The binder, a nanobody, covers a stretch of helix, strand and loop on a response regulator from Phyllobacteriaceae, a surface where nonpolar and charged side chains lie close together. Every structure described here is a computed model of the pair, and every outcome is a prediction drawn from such models, not a measurement.

Target sequence: MRILLLEDEFLIAMDVEQLCRDNGAREVVTVKDLDEIEQDKVAENFDAAILDVMVSGTSTLGFARRIRAQRLPFIFASGYTDMDEVFQTFPGIPVVDKPYSGGDLIEALAAAISRLRGSGRV

Starting nanobody: QVQLVESGGGVVQPGRSLRLSCAASGFIDSIVYMGWYRQAPGKQRELVASIRVGSGSTNYADSVKGRFTISRDNSKNTMYLQMNSLKPEDTAVYYCATVVYLRFVYDWYWGQGTQVTVSS

Computed backbone of the complex, before any changes:
Amino acid sequence: MRILLLEDEFLIAMDVEQLCRDNGAREVVTVKDLDEIEQDKVAENFDAAILDVMVSGTSTLGFARRIRAQRLPFIFASGYTDMDEVFQTFPGIPVVDKPYSGGDLIEALAAAISRLRGSGRV
Amino acid sequence: QVQLVESGGGVVQPGRSLRLSCAASGFIDSIVYMGWYRQAPGKQRELVASIRVGSGSTNYADSVKGRFTISRDNSKNTMYLQMNSLKPEDTAVYYCATVVYLRFVYDWYWGQGTQVTVSS
Repeated sequence: MRILLLEDEFLIAMDVEQLCRDNGAREVVTVKDLDEIEQDKVAENFDAAILDVMVSGTSTLGFARRIRAQRLPFIFASGYTDMDEVFQTFPGIPVVDKPYSGGDLIEALAAAISRLRGSGRV
Repeated sequence: QVQLVESGGGVVQPGRSLRLSCAASGFIDSIVYMGWYRQAPGKQRELVASIRVGSGSTNYADSVKGRFTISRDNSKNTMYLQMNSLKPEDTAVYYCATVVYLRFVYDWYWGQGTQVTVSS
């Protein structure tokens, strides 16, 4: 599993990268700025994403809309308190509050993947 | 765990009204947000109306402002959607949703959906 991580705080990114690898991720690609990503081809290159709601002073919600349109499973990981827009725009997407436990983060990510793969099955 | 029980859907003529209800039970003390979402065939699930637990702050999709009213009975953890001046484009399955904050995770619980059909 190849995971995209949008996180601009170095120590947080290191912790999440190790956590994902310890739980079976083949590769974690950490991005600190949305300009570093080809936003319309994310699902071609990644299996799931973990998004901070704000990266380098920029909201990631526009990017989240793009990867939702690509049907890439994702979660938010946030230290932010303004959750209204997230809830209104991204129904069904878990948000993991910082500071989180490793188990809670991995569980939320696994649930997001399972919900998307199960959608539309008969 | 939170259980949601919806009621009030049906078939009505344009210009008529319906009232949807959603009763929440289980671990209701951890609910922080409640809302109505709808999904028409071939479309993504979209916000209709929401209410923040505590503040009572509400939000509405532009397409329903002035016609729909969300409300909550604070003592019963029941949410309502009053839908007035219904139009054919309001036809959808309507879902009650809650967000629960527990163990540092905001996550979702959904009702099973109730059909609203507006046709002549």

Residues are numbered sequentially along each chain, not by an antibody scheme. The binder's CDR3 loop runs along the target strand holding V95 and D97, and reaches the loop around P91 and the helical residues D104 and R115. CDR1, CDR2 and part of the framework face the target helix bearing D84, F87 and Q88. Each candidate is made from the best design so far, called the parent, and compared with it.

What do R103G and F104Y do in CDR3? The binder's R103 only grazes target D104, while F104 shares a backbone hydrogen bond with target D97.

Result: The modelled interface is essentially unchanged, and the parent stays. G103 has no lasting contact, Y104 keeps the backbone bond and rests against target D104, and binder Y106 leaves target M83. Small gains and losses may cancel.

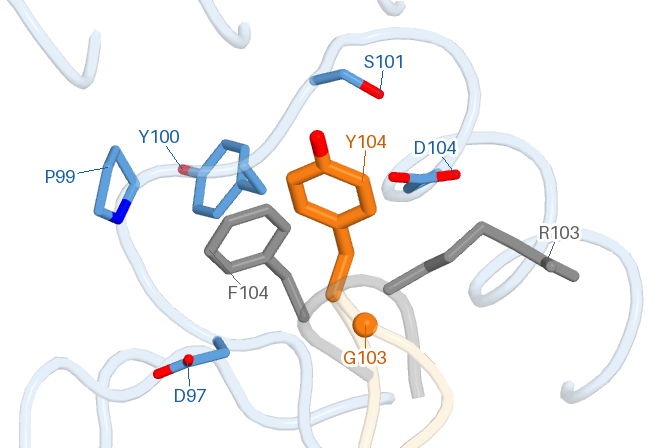
F104Y and R103G near target D97, Y100 and D104, with old side chains in gray, new ones in orange and target residues in blue. Each close-up shows one of several predicted models, with close polar atoms joined by dashes; the discussion ignores those that don't recur across predictions.

How do D107I and W108Y fare, further along CDR3? D107 lies against target P94 and forms a salt bridge with R115. W108 covers target F87, P91 and G92 and hydrogen-bonds to the I93 backbone.

Result: The modelled interaction gets much weaker. I107 finds no steady partner, and Y108 keeps the packing but not the hydrogen bond. Losing the charge pair, the indole's bond or both probably outweighs the new contacts made by binder F104 and V105.

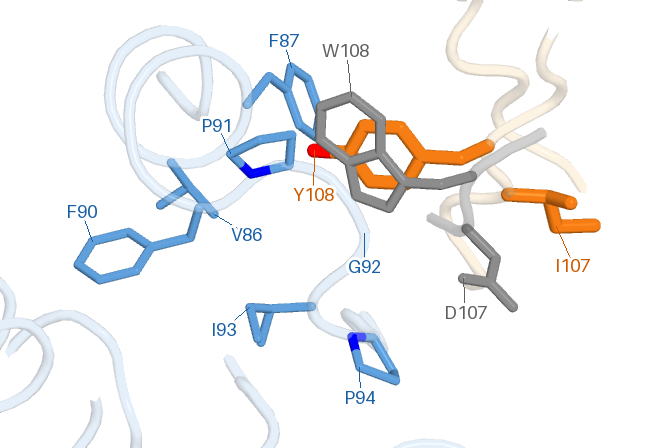
W108Y and D107I beside target F87, P91, G92, I93 and P94.

What follows from Y33E in CDR1, where the tyrosine rests on target F87?

Result: The modelled interface deteriorates sharply. E33 gives up that contact and sits near target D84, and binder Y106 loses target M83. Trading ring packing for repulsion between acids is the likely cause.

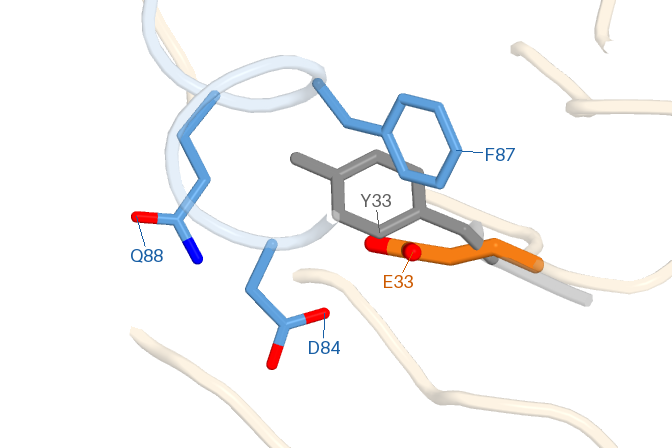
Y33E with target D84, F87 and Q88.

What if F104Y is paired with W108Q? In CDR3, F104 bonds to the target's D97 backbone, and W108 lies across F87 and the P91 loop.

Result: The modelled interaction is far weaker, and the binder cannot be placed reliably. Since F104Y is tolerated alongside R103G, suspicion falls on removing tryptophan's broad ring, though that edit is not isolated.

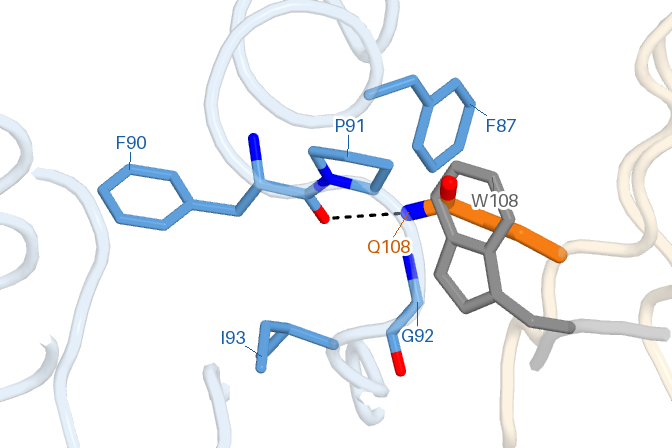
W108Q with target F87, P91, G92 and I93.

Where do Y33G in CDR1 and Y106N in CDR3 lead? Both tyrosines touch target F87. Y106 also meets target M83, V95 and D97, and its backbone bonds to that of V95.

Result: The modelled interface deteriorates greatly, leaving no trustworthy arrangement from which to read contacts. Stripping both rings from around target F87 plausibly removes too much packing.

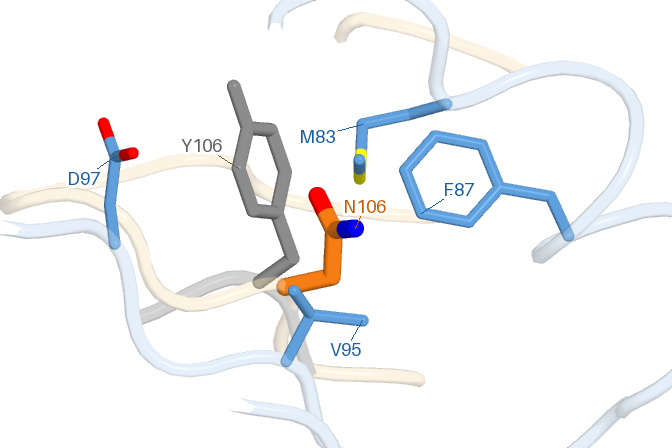
Y106N, with the candidate laid onto the parent's pose, near target M83, F87, V95 and D97.

What comes of F104L with D107S in CDR3? F104 has its backbone bond to target D97, and D107 engages target P94 and R115.

Result: The modelled interaction gets weaker. L104 keeps the bond and adds packing against target D97 and P99, but S107 holds on to nothing consistently. As with D107I, the missing salt bridge is a reasonable suspect.

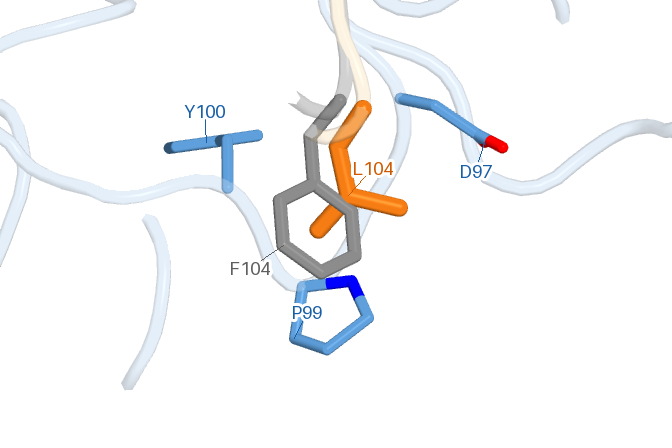
F104L beside target D97, P99 and Y100.

How does the design respond to R52H in CDR2 and Y101E in CDR3? R52 forms a salt bridge with target D84, while Y101 touches and hydrogen-bonds to target D97.

Result: A much weaker modelled interaction follows, with no dependable pose. Histidine is mostly neutral and glutamate is negative, so the pair probably suits these acidic partners poorly, though the two effects cannot be separated.

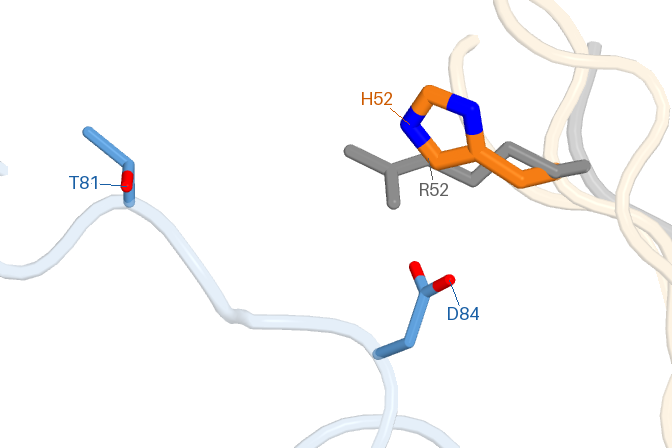
R52H near target T81 and D84.

What does F104S do alone? The CDR3 phenylalanine's only steady contact is its backbone bond with target D97.

Result: The modelled interface improves, and this candidate becomes the parent. S104 retains that bond, hydrogen-bonds to the target's P99 backbone and sits against Y100. A small polar side chain seems to fit this loop better than a bulky ring.

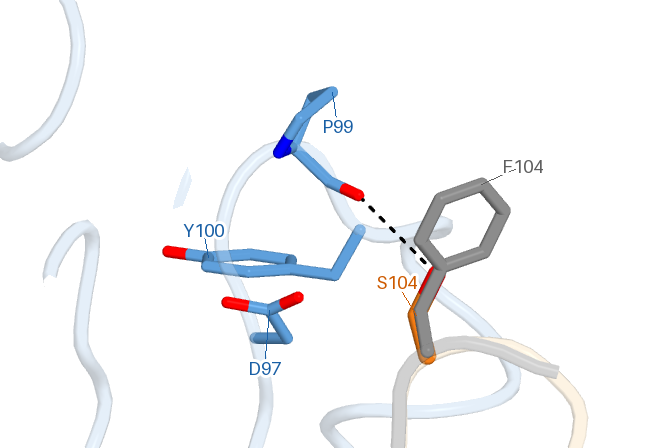
F104S with target D97, P99 and Y100.

What about V99I and D107T, both in CDR3? V99 touches target F87, and D107 meets target P94 and pairs with R115.

Result: The modelled interaction weakens. I99 still touches F87, whereas T107 makes no stable contact. Every candidate lacking this aspartate has fallen behind, which suggests its contacts matter, although each carries a second edit.

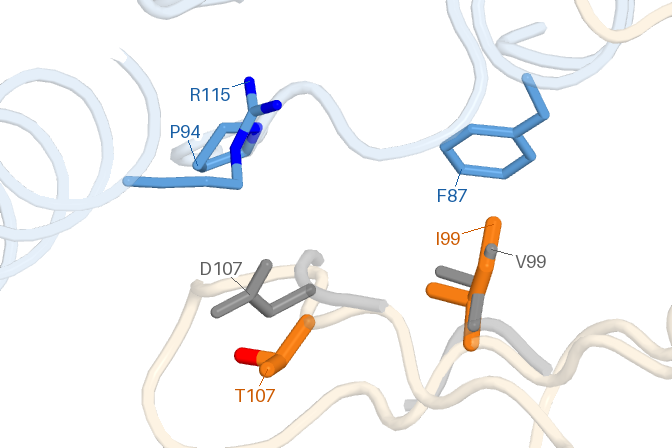
V99I and D107T with target F87, P94 and R115.

What happens with R52N in CDR2 and Y106K in CDR3? In this parent, R52 forms salt bridges with target D82 and D84. Y106 lies against target M83, F87, V95 and D97.

Result: The modelled interaction gets stronger, and both edits are carried forward. N52 hydrogen-bonds to target D84. K106 keeps the F87 contact and the backbone bond to V95 while adding a salt bridge with D97. Elsewhere, binder Y33 reaches target Q88, and S104 trades its bond to target P99 for one to D104. Lysine may suit this spot because its hydrocarbon stem can pack while its tip meets an acid, but the gain belongs to the pair of edits.

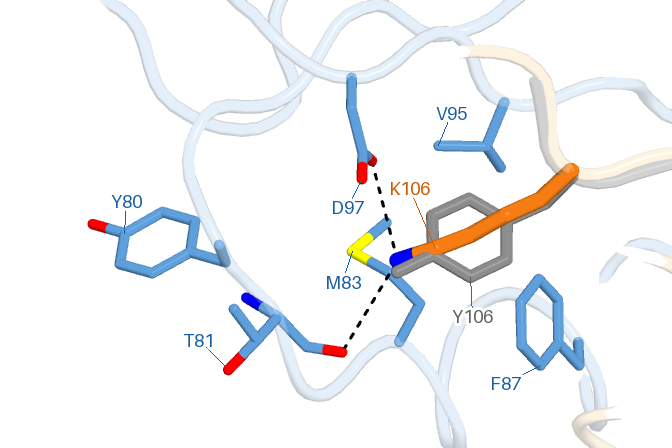
Y106K among target M83, F87, V95 and D97.

What is the effect of Y33W, now that this CDR1 tyrosine touches target F87 and Q88?

Result: The modelled interface holds about level, so the parent is kept. W33 touches the same residues, while binder N59 loses its hydrogen bond to Q88. Another large aromatic ring apparently does much the same job.

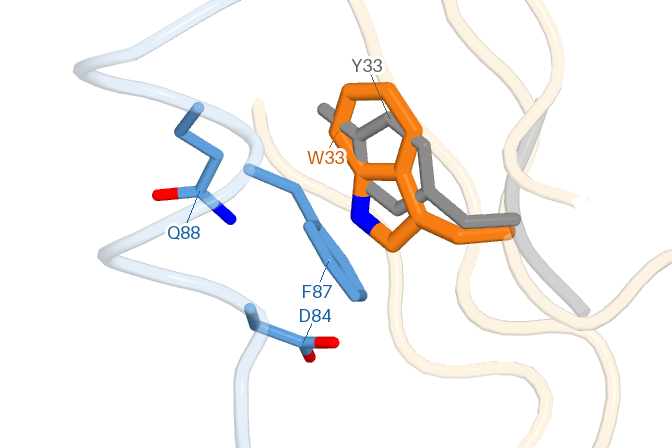
Y33W beside target D84, F87 and Q88.

And Y33L, replacing the same ring against target F87 and Q88?

Result: The modelled interface deteriorates. L33 reaches only F87, and packing is also lost between binder N52 and target D84 and between binder N59 and target Q88. Leucine is nonpolar but probably lacks the breadth to span this part of the helix.

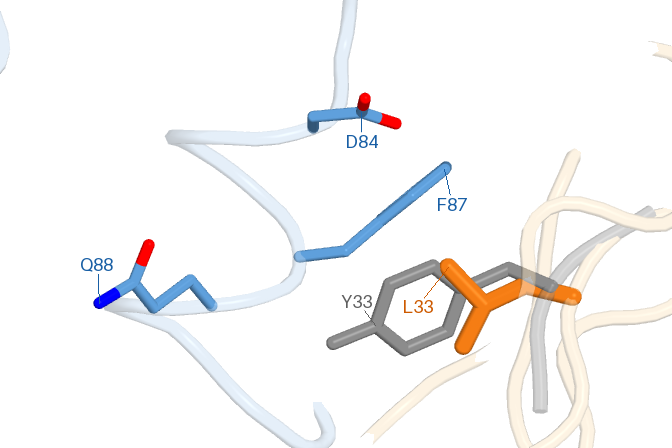
Y33L beside target D84, F87 and Q88.

How do R103I and S104K play out in CDR3? R103 now forms a salt bridge with target D104. Binder S104 hydrogen-bonds to that same aspartate, touches target Y100 and bonds to the D97 backbone.

Result: The modelled interaction becomes weaker. I103 merely brushes target D104. K104 bonds to the backbones of D97 and P99 but loses serine's contacts with Y100 and D104. Letting go of the aspartate may explain the decline.

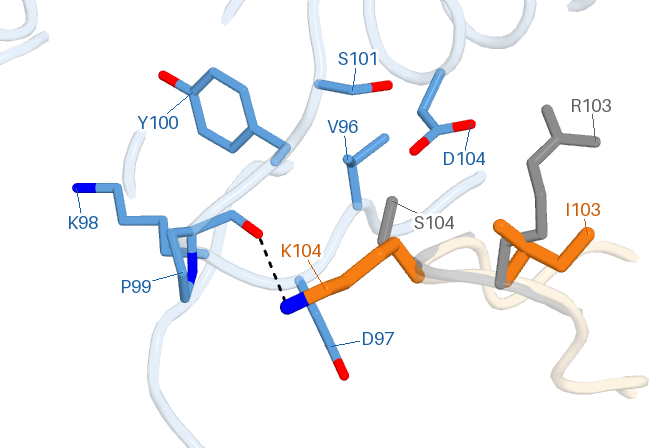
S104K and R103I near target D97, P99, Y100 and D104.

What do Y33H in CDR1 and N52Y in CDR2 bring? Y33 rests on target F87 and Q88, and N52 touches and hydrogen-bonds to target D84.

Result: The modelled interface deteriorates markedly. H33 keeps F87 but loses Q88, while Y52 bonds to the side chain and backbone of D84 and also touches F87. These contacts do not explain so large a drop.

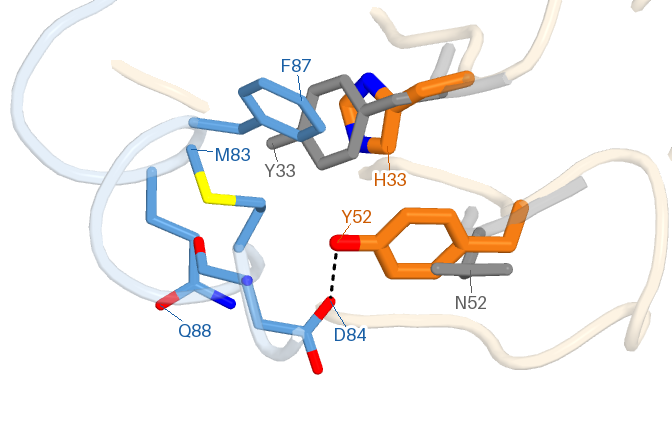
N52Y and Y33H with target M83, D84, F87 and Q88.

What does S104E change? The CDR3 serine touches target Y100 and hydrogen-bonds to target D104, besides its backbone bond to D97.

Result: The modelled interaction is weaker. E104 keeps the backbone bond and gains a bond to the target's S101 backbone, but it lies close to target D104, against which binder R103 no longer packs. Repulsion between the acids probably outweighs the new bond.

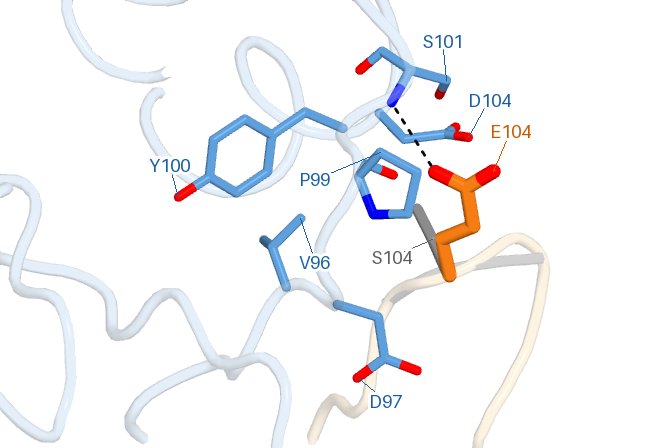
S104E near target D97, Y100, S101 and D104.

How does S104Y compare, replacing the same serine beside target D97, Y100 and D104?

Result: The modelled interface deteriorates. Y104 retains only the backbone bond to D97. Binder K106 gains contact with target V95, but R103 loses its packing on target D104. Tyrosine's hydroxyl presumably sits too far out to stand in for serine's.

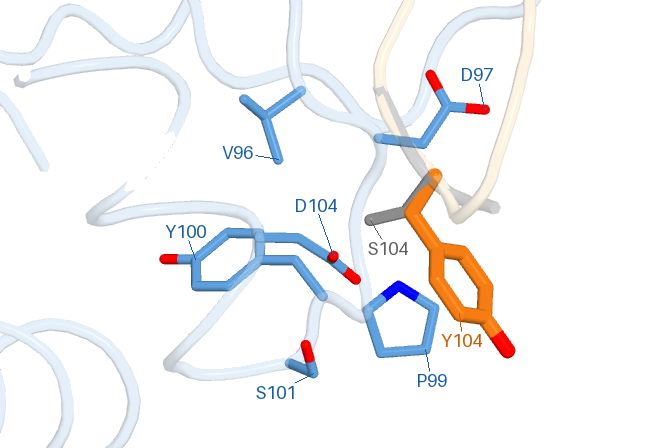
S104Y near target D97, P99, Y100 and D104.

What happens with Y101K in CDR3, where the tyrosine touches and hydrogen-bonds to target D97?

Result: The modelled interaction strengthens, making this the new parent. K101 forms a salt bridge with D97, and binder K106 settles against target V95 and D97. Charge complementarity is the likely reason, consistent with the poor showing of the candidate carrying Y101E.

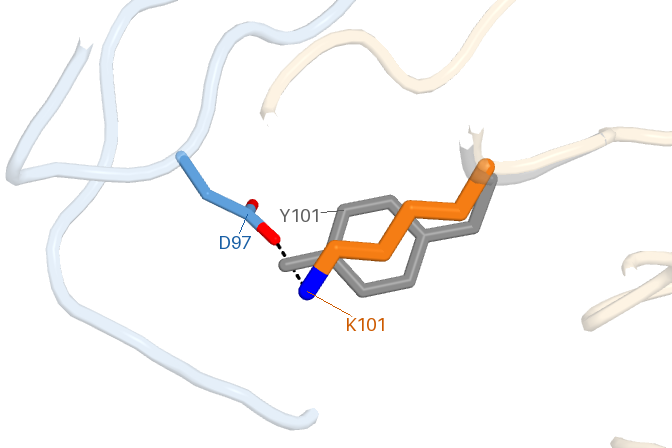
Y101K with target D97.

What comes of S50N in CDR2 with R103Y in CDR3? S50 scarcely reaches target Q88, while R103 now forms salt bridges with target D104 and E107.

Result: The modelled interface deteriorates, and the parent stays. N50 only skims target F87 and Q88, and Y103 hardly meets D104. Binder Y33 shifts from target Q88 to D84, where N52 loses its packing. The lost salt bridges are a plausible cause, though this rearrangement may contribute.

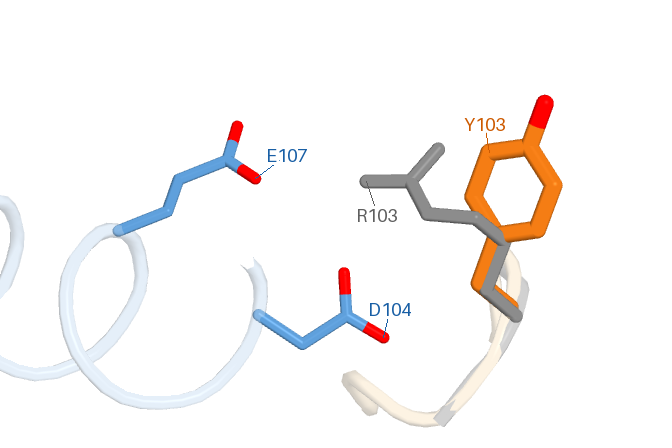
R103Y beside target D104 and E107.

The best design overall carries R52N, Y101K, F104S and Y106K. Its interface is confidently predicted, and its modelled interaction is much stronger than that of the starting nanobody.

Final sequence: QVQLVESGGGVVQPGRSLRLSCAASGFIDSIVYMGWYRQAPGKQRELVASINVGSGSTNYADSVKGRFTISRDNSKNTMYLQMNSLKPEDTAVYYCATVVKLRSVKDWYWGQGTQVTVSS

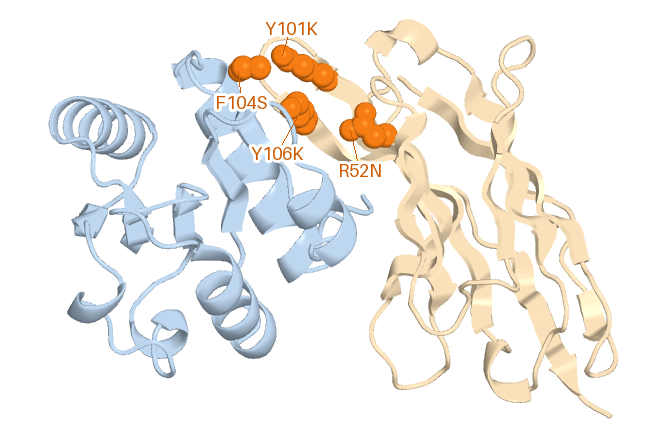
The whole final complex, with the target in pale blue, the binder in pale orange and the side chains that differ from the start as orange spheres.

What, then, does this target want from a binder? The predictions favor a CDR3 whose backbone pairs with target V95 and D97 through positions 106 and 104, and whose side chains answer the nearby charges. That means lysines at 101 and 106 for target D97, arginine at 103 for D104 and E107, and aspartate at 107 for R115. Of these, only K101 is tested alone. At binder position 104, small, polar serine does better than phenylalanine, tyrosine or glutamate.

Around target F87 and P91, the models favor broad aromatic side chains: tyrosine or tryptophan at binder position 33 and, judging from paired edits, tryptophan at 108. Asparagine at 52 is enough to hydrogen-bond to target D84, at least alongside K106. Binder V99 and the unedited Y37, L47, N59 and W110 complete the contact with target F87, Q88 and P91.

The predictions argue against placing acids near target D84, D104 and probably D97, against shrinking the rings at 33 and 108, and against giving up established salt bridges at 103 and 107. Extra contacts alone are a poor guide, since several candidates gain them while their modelled interface deteriorates.